The target is a GNAT family N-acetyltransferase from Bacillales, possibly a single domain of the protein. Its site combines a helix near the N-terminus with neighboring loops and strands. The binder is a 126-residue nanobody, numbered sequentially rather than by an antibody scheme. All structures and effects on binding are computed estimates, untested by experiment.

Target sequence: MNQLDDLYEPNWENTANKLMEYHVEALFVHDQHSRLLTINENLGPTVPAPAFFLGRTIDGKAVCRFRYDVADKTATRLQELSLEEPSISEFPAKPKYFAEYMALLHGQQYTMGPCYFVPRKVTPSLQVKSLTRENAANWLPHDFEWLIRELDVSQPCVALVHQNRAVSICRSVRITNFAHEAGIETLKEYRGNGFAPAVVAAWAIAVRKLGCLPLYSTLAENHSSQSVASKLGLAYYGSNFTIA

Starting nanobody: EVQLVESGGGLVQPGGSLRLSCAASGRTFLIDRMAWFRQAPGQEREFVAGISWSIDLPLYADSVRGRFTNSRDNSKNTLYLQMNSLRAEDTAVYYCAAALRRTTPRGNVLLNMDYWGQGTLVTVSS

Structure prediction before any mutation:
């Protein structure tokens, strides 16, 4: 095994559909028939899942999920169309069959965005602190006071402390047996200083120590989060798309 | 209920190899993930290797990557850990663990595992 293999997960391009399956399993709670029930929230009220999830991948193998109330005939048709979606090499094109998906579901709202995996080679450029319920009061400014409620269930949670204040945080916002999704918050005054990349990198190391994959996804219109992915050299594996 | 039985531990010299087995029985159709953890004396239990039962993408701790190989035999509901190039620091009790598929949001479960075997001792000593 050469040095480049140690920096990157070997064959991740050939496993993009498996990464996409981990992603959708992290985003949503599924029933025993793999139908979507709710958003996978660590804390707070139950929120319904979208009617349709489509994950397009760089290996060309799409991943679909359907909410429990989507008729089997409709789900079959959606899945048939998804098999003809082309592979993607970069985000953010709409699906080839966007109009057909919207029509079949009578959809009014959709989301889409790029999906990344944090490679082993990604390390923090700055020192960060792990936040726990016991130490958070030492660091959290008023703007992040809400985080205290989540700390027991949104772990790992790491922060960059600047002038005795946590100015950027990354914590797990979707958690499964296999994968965690990153949730990032940076104080407005401190954006653009390399703080978000540092906390994402440190968070990913902590997630891997639990034996889980560190995943990072964002919306097509969230250019700040996409900039973090670019600065870190995160591994793009696909694009998600949902219809409410 | 799922039952997990580990085997294959023992005494081995540095540089040697062992293969651990974990046989799962009971309501195994509920299993979502199986994994190996280890605990050395005076240390916290740590993740070693894991595999999704449905997706088949193995994961490894950095300390064992390239030396240990996780694999499974679905026909026997058995998880294997091939341990090569063993070192003194690999000495520990090795535990097999299983996590069930969740149909509700994440709960507070230790190391995200629902069932644990009794462990098998691996000693690496000259």
């Amino acid at each position: 095994m050469n040095q480049l293999d140690d920096l990157y997960e070997p064959n991740w391009e050939n496993t993009a559909n498996k990464l996409m399956e981990y992603h959708v399993e992290a985003l949503f709670v599924h029933d025993q028939h793999s139908r979507l029930l709710t958003i996978n929230e660590n804390l707070g009220p139950t929120v319904p899942a979208p009617a349709f999830f489509l994950g397009r991948t760089i290996d060309g193998k799409a991943v679909c999920r359907f909410r429990y109330d989507v008729a089997d005939k409709t789900a079959t048709r959606l899945q048939e169309l998804s098999l003809e979606e082309p592979s993607i090499s970069e985000f953010p094109a709409k699906p080839k069959y966007f109009a057909e998906y919207m029509a079949l579901l009578h959809g009014q709202q959709y989301t889409m965005g790029p999906c990344y995996f944090v490679p082993r080679k990604v390390t923090p450029s700055l020192q960060v602190k792990s936040l726990t319920r016991e130490n958070a009061a030492n660091w959290l400014p008023h703007d992040f006071e809400w985080l205290i409620r989540e700390l027991d269930v949104s772990q790992p949670c790491v922060a960059l402390v600047h002038q005795n204040r946590a100015v950027s945080i990354c914590r797990s916002v979707r958690i499964t047996n296999f994968a965690h999704e990153a949730g990032i918050e940076t104080l407005k005054e401190y954006r653009g200083n390399g703080f978000a990349p540092a906390v994402v990198a440190a968070w990913a190391i902590a997630v891997r120590k639990l034996g889980c994959l560190p995943l990072y996804s964002t919306l097509a219109e969230n250019h700040s989060s996409q900039s973090v992915a670019s600065k870190l050299g995160l591994a793009y594996y696909g694009s998600n798309f949902t219809i409410a | 209920e799922v039952q997990l039985v580990e085997s294959g531990g023992g005494l081995v010299q540095p540089g040697g190899s062992l293969r651990l087995s974990c046989a799962a029985s009971g309501r195994t159709f509920l299993i979502d993930r199986m994994a190996w953890f280890r605990q050395a004396p005076g240390q916290e239990r740590e993740f070693v290797a894991g595999i999704s039962w449905s997706i088949d993408l193995p994961l490894y701790a950095d300390s064992v990557r390239g030396r240990f190989t996780n694999s499974r035999d679905n026909s026997k509901n058995t998880l294997y850990l091939q341990m090569n190039s063993l070192r003194a620091e690999d000495t520990a009790v090795y535990y097999c663990a299983a996590a069930l598929r969740r149909t509700t949001p994440r709960g507070n479960v230790l190391l995200n595992m629902d069932y644990w075997g009794q462990g098998t001792l691996v000693t690496v000593s000259s």

The starting nanobody is the initial running best. Substitutions always refer to the binder, and their contact partners to the target.

The first design, D32T/S52D, replaces two residues that rest against target F178, with D32 in CDR1 also hydrogen bonding to N177. The predicted effect on affinity is strongly detrimental. No reliable binding mode emerges. Losing the aspartate's hydrogen bond or placing a charge beside an aromatic ring could be responsible.

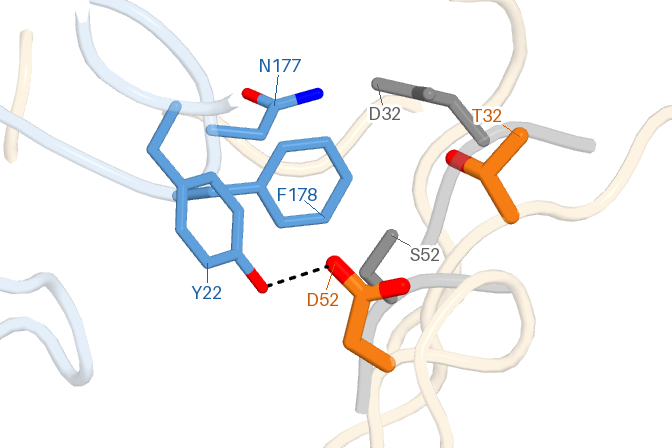
S52D and D32T near target Y22, N177 and F178, with old side chains gray, new ones orange and target residues blue. In every panel, a dashed line is a polar contact in that particular model; some don't hold up in repeat predictions, and the text doesn't count them.

S52T/L57N alters two CDR2 residues, the serine against target F178 and a leucine lying on T15, K18 and Y22. Scoring suggests much poorer binding. The model cannot place the binder with confidence, perhaps because threonine adds bulk and asparagine offers less nonpolar surface than leucine.

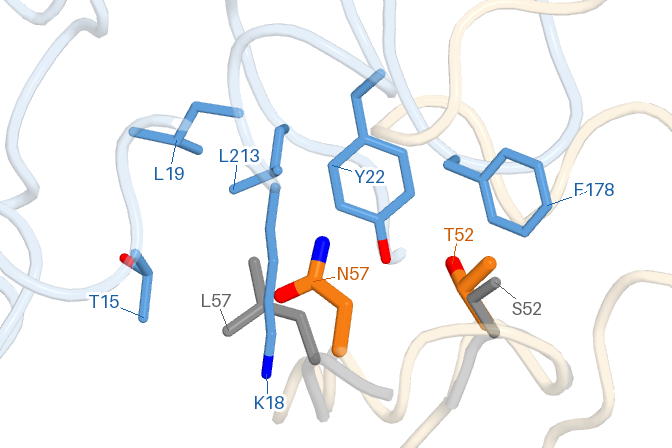
L57N and S52T overlaid on the earlier pose, near target K18, Y22 and F178.

S52V/N112H pairs the same serine with a CDR3 asparagine that only grazes target T176 and N177. Carrying both substitutions, the modeled complex appears far less stable than the running best. Its arrangement is uncertain, and branching at position 52 is again a possible cause.

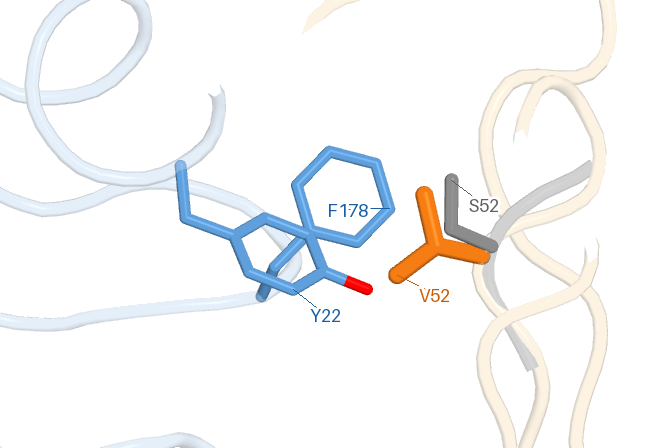
S52V overlaid on the earlier pose, beside target Y22 and F178.

L100Y/R101S changes CDR3, where the L100 backbone hydrogen bonds to target N177 and R101 brushes H30, D31 and S34. Under this pair, predicted binding is much worse. No dependable pose results. Tyrosine could make the same backbone bond, so the original contacts do not explain the loss.

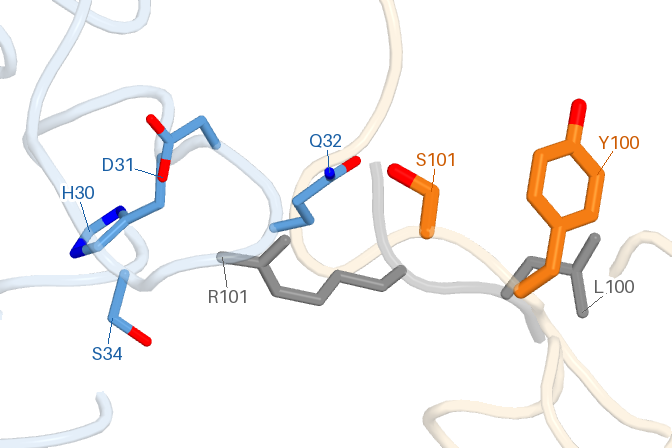
R101S and L100Y, with target H30, D31, Q32 and S34.

S52N/I55V/A99S/R106Y replaces residues that contact, respectively, target F178, the helix face of K18, E21 and Y22, N177, and I175. The expected effect on affinity is severely detrimental. With no credible complex to inspect, the four contributions cannot be separated.

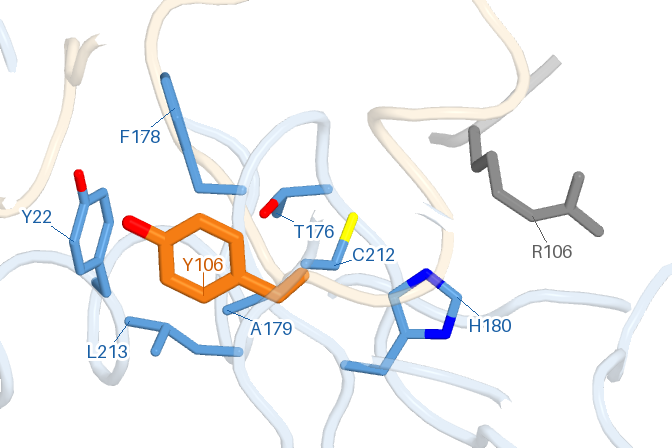
R106Y overlaid on the earlier pose, with target T176, F178 and H180.

In S52T/D56L/L59V/R102L, the original S52 touches target F178, D56 makes a backbone hydrogen bond to K18, L59 covers C212 and L213, and R102 hydrogen bonds to N177. Scoring suggests much weaker binding. The binder's placement is unresolved. Leucine has no polar side-chain group for N177, and valine may fall short of the hydrophobic patch.

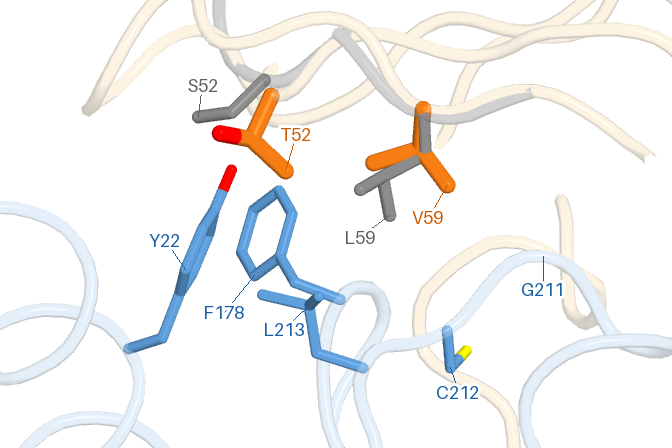
L59V and S52T overlaid on the earlier pose, near target F178, C212 and L213.

R33W/R101F replaces two arginines. R33 hydrogen bonds to the backbone of target N177 and G211 and lies against N177 and F178, while R101 has only marginal contacts. The modeled complex appears far less stable than the running best. No pose is well supported, possibly in part because tryptophan cannot bridge both backbone sites.

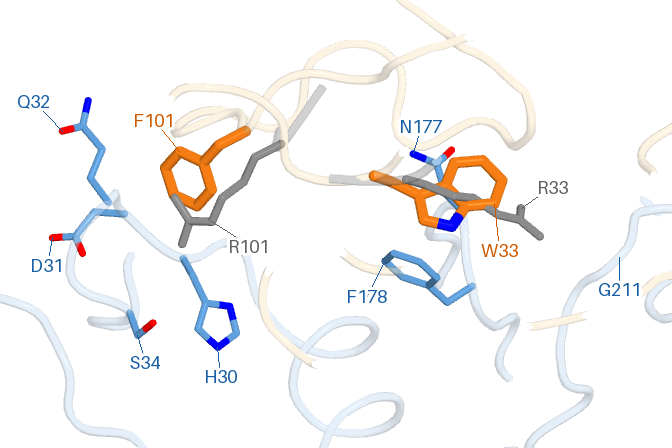
R33W and R101F, with target H30, D31, N177, F178 and G211.

R33K/P105R changes that bridging arginine and a CDR3 proline resting on target V29. Under these substitutions, predicted binding is better, and the design becomes the running best. K33 preserves the arginine's contacts, although binder D32 loses touch with F178. R105 lies along target E41 and hydrogen bonds to the backbone of E41 and G44. These added bonds plausibly account for the gain, but neither substitution is tested alone.

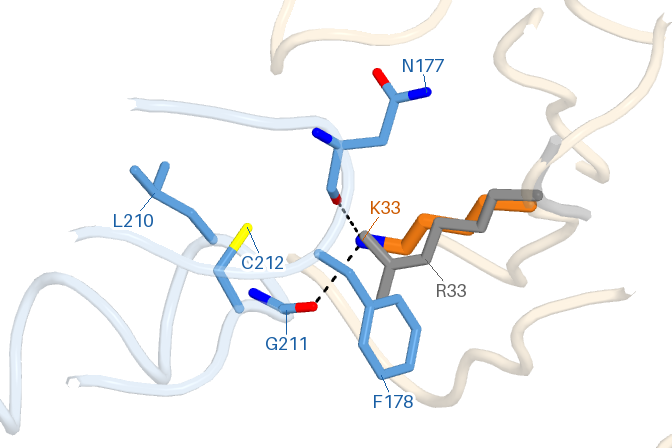
R33K, with target N177, F178, L210, G211 and C212.

S52Y/D56W introduces aromatic rings where serine meets target F178 and aspartate makes its backbone bond to K18. The predicted effect on affinity is strongly detrimental. No convincing binding mode is found, which may mean that CDR2 lacks room for the rings.

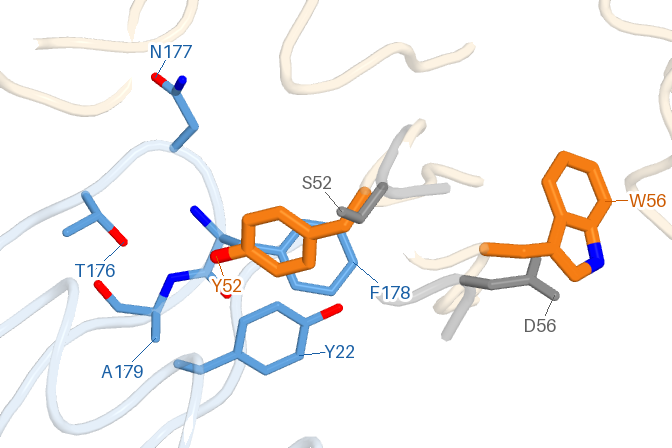
S52Y and D56W overlaid on the earlier pose, near target Y22, N177 and F178.

K33W/T103Y/R105K/R106S alters the bridging lysine and three CDR3 residues. T103 touches target D31, R105 bonds to E41 and G44, and R106 contacts I175 and T176 while hydrogen bonding to N177. Scoring suggests poorer binding. Y103 adds contact with target Q32, but W33 loses the G211 bond, K105 keeps only the G44 bond, and S106 has no consistent partner. The bond from binder L100 to N177 also disappears, so a thinner hydrogen-bond network is the likely cause.

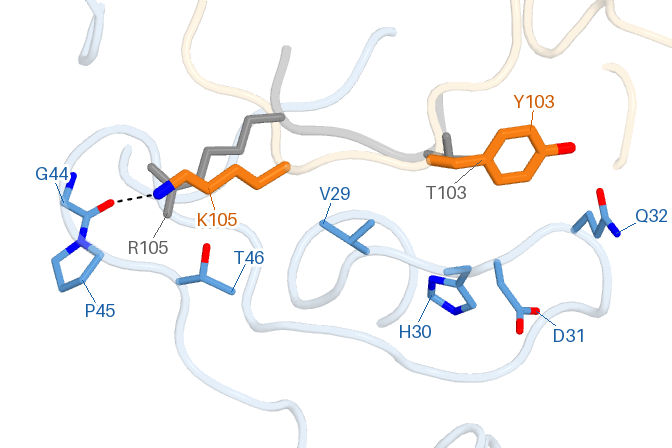
R105K and T103Y, with target D31, Q32, G44 and P45.

S52G/I55V shortens the side chains against target F178 and the helix face of K18, E21 and Y22. The modeled complex appears more stable than the running best, and both substitutions are carried forward. G52 and V55 only skim F178 and Y22, respectively, and the binder shifts. Its D32 regains target F178 and L111 reaches L210, while D56 loses the K18 bond and L59 loosens from L213. Less bulk may let the binder settle more favorably.

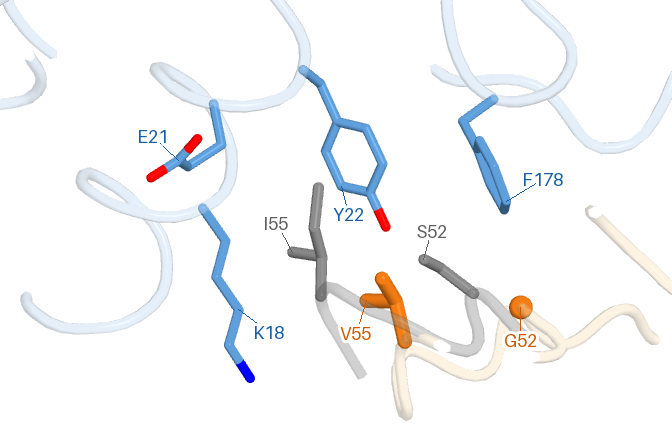
I55V and S52G, with target K18, E21, Y22 and F178.

A99H/R105D replaces an alanine against target N177 and an arginine that now contacts N40 and I175, hydrogen bonding to the latter's backbone. Under this pair, predicted binding is much worse. The complex has no well-defined pose. Histidine may crowd N177, and aspartate cannot donate a side-chain hydrogen bond to a backbone carbonyl.

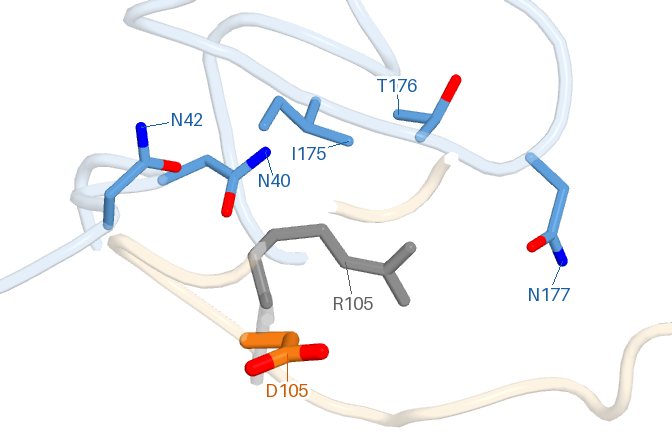
R105D overlaid on the earlier pose, near target N40, I175 and T176.

K33R/L57M/L100S/R105P restores two starting residues and changes two leucines. K33 bridges target N177 and G211, L57 rests on Y22, the L100 backbone bonds to N177, and R105 engages N40 and I175. The expected effect on affinity is strongly detrimental. The first three positions keep their contacts in a shifted pose, and binder L59 regains L213. P105 touches target V29 and E41 without hydrogen bonding, which may contribute, though the contacts hardly explain so large a loss.

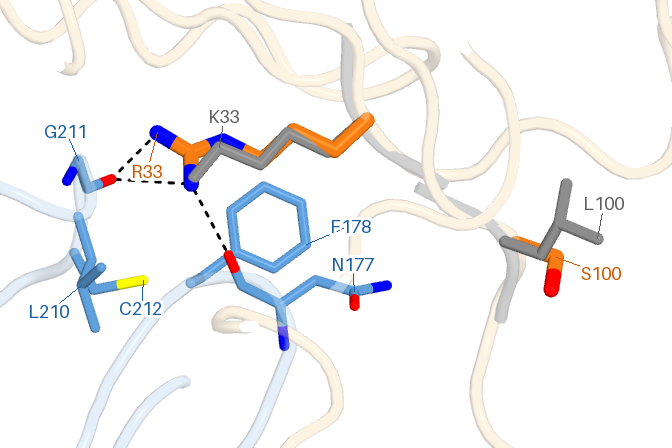
K33R and L100S, with target N177, F178 and G211.

R105W/N112R replaces two residues that hydrogen bond to the target backbone, at I175 and T176 respectively. Scoring suggests poorer binding. W105 spreads over N40 and I175 through N177, R112 makes only glancing contact, and both bonds are lost. As the binder shifts, its R106 and G107 bond to target G44 and N42, and N108 leaves D152. The new contacts apparently fail to compensate.

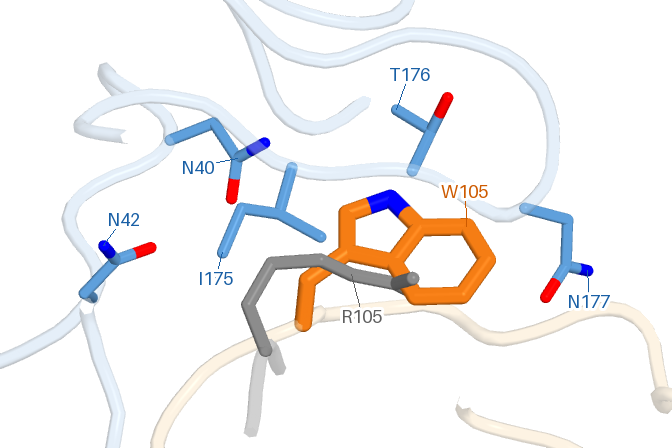
R105W, with target N40, N42, I175, T176 and N177.

D32K/G52M/L59S/L100I changes two residues that hydrogen bond to target N177, D32 and L100, along with G52, which grazes F178, and L59, which grazes G211 and L213. The modeled complex appears far less stable than the running best. No trustworthy pose remains. Charge reversal at 32 and renewed bulk at 52 are both plausible causes.

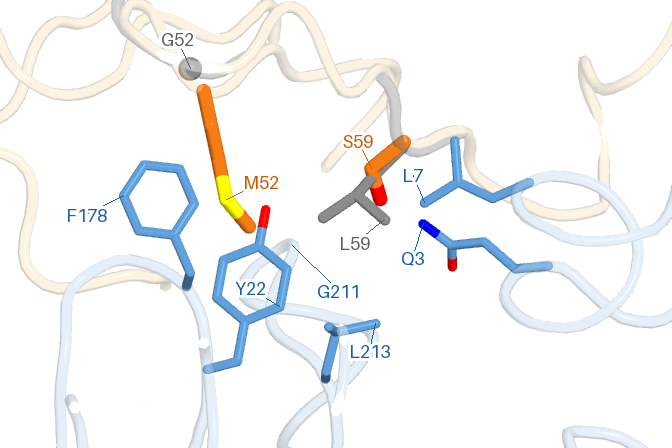
G52M and L59S overlaid on the earlier pose, near target Y22, F178 and L213.

W53L/D56E/P58Y/V109L replaces three CDR2 residues and one in CDR3, none in sustained contact with the target. Under these substitutions, predicted binding is much better, and the design becomes the running best. In a shifted pose, the backbones of binder G52, L53 and S54 hydrogen bond to target Y22, and that of E56 to K18. Y58 brushes P10, L109 rests on N42 and V153, and K33 adds a bond to the L210 backbone. Binder D32, N108 and L111 lose contact with F178, D152 and L210, respectively. A better fit of the CDR2 backbone against the helix probably contributes, although no single substitution can be credited.

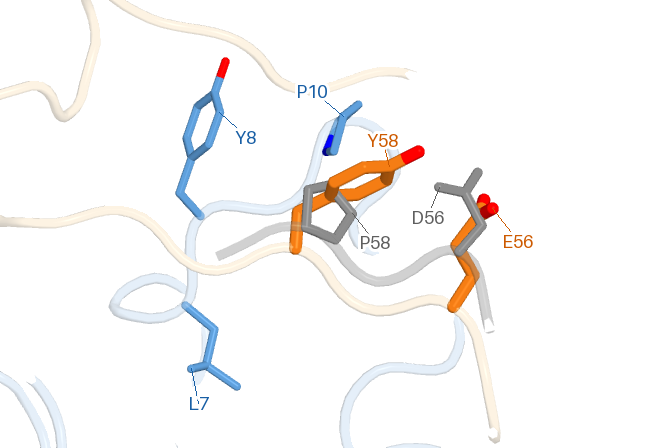
P58Y and D56E, with target L7, Y8 and P10.

The best design overall carries R33K/S52G/W53L/I55V/D56E/P58Y/P105R/V109L. It is predicted to bind far better than the starting nanobody, with a confidently modeled interface.

Final sequence: EVQLVESGGGLVQPGGSLRLSCAASGRTFLIDKMAWFRQAPGQEREFVAGIGLSVELYLYADSVRGRFTNSRDNSKNTLYLQMNSLRAEDTAVYYCAAALRRTTRRGNLLLNMDYWGQGTLVTVSS

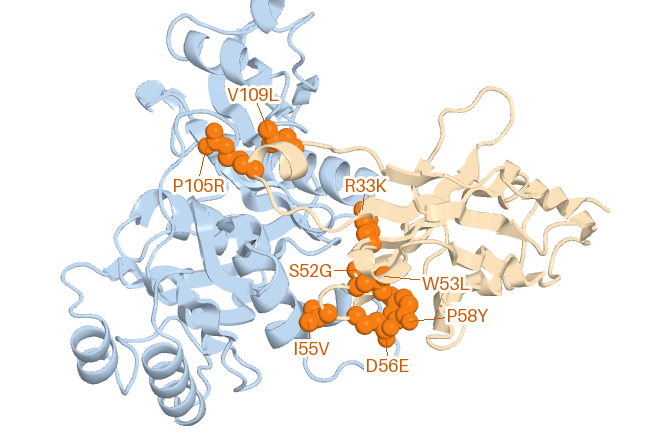
The final complex, with the target pale blue, the binder pale orange and side chains differing from the start as orange spheres.

The predictions favor a binder that surrounds target N177 with hydrogen bonds from D32, K33, R102 and the backbone at 100, with lysine at 33 also reaching the L210 and G211 backbone. They favor a compact CDR2, with glycine at 52 and valine at 55, whose backbone bonds to target Y22 and K18. Leucines at 57 and 59 cover the hydrophobic surface of Y22, F178, C212 and L213. In CDR3, arginine at 105 supplies hydrogen bonds to the target backbone at E41, G44 and P45, and leucines at 109 and 111 cover V153 and I175. Framework D62, never varied, forms a salt bridge with target R120.

The predictions disfavor anything larger than serine at 52, tryptophan at 33, and replacement of D32 or R105. Because every design combines substitutions, these preferences remain inferences about individual positions.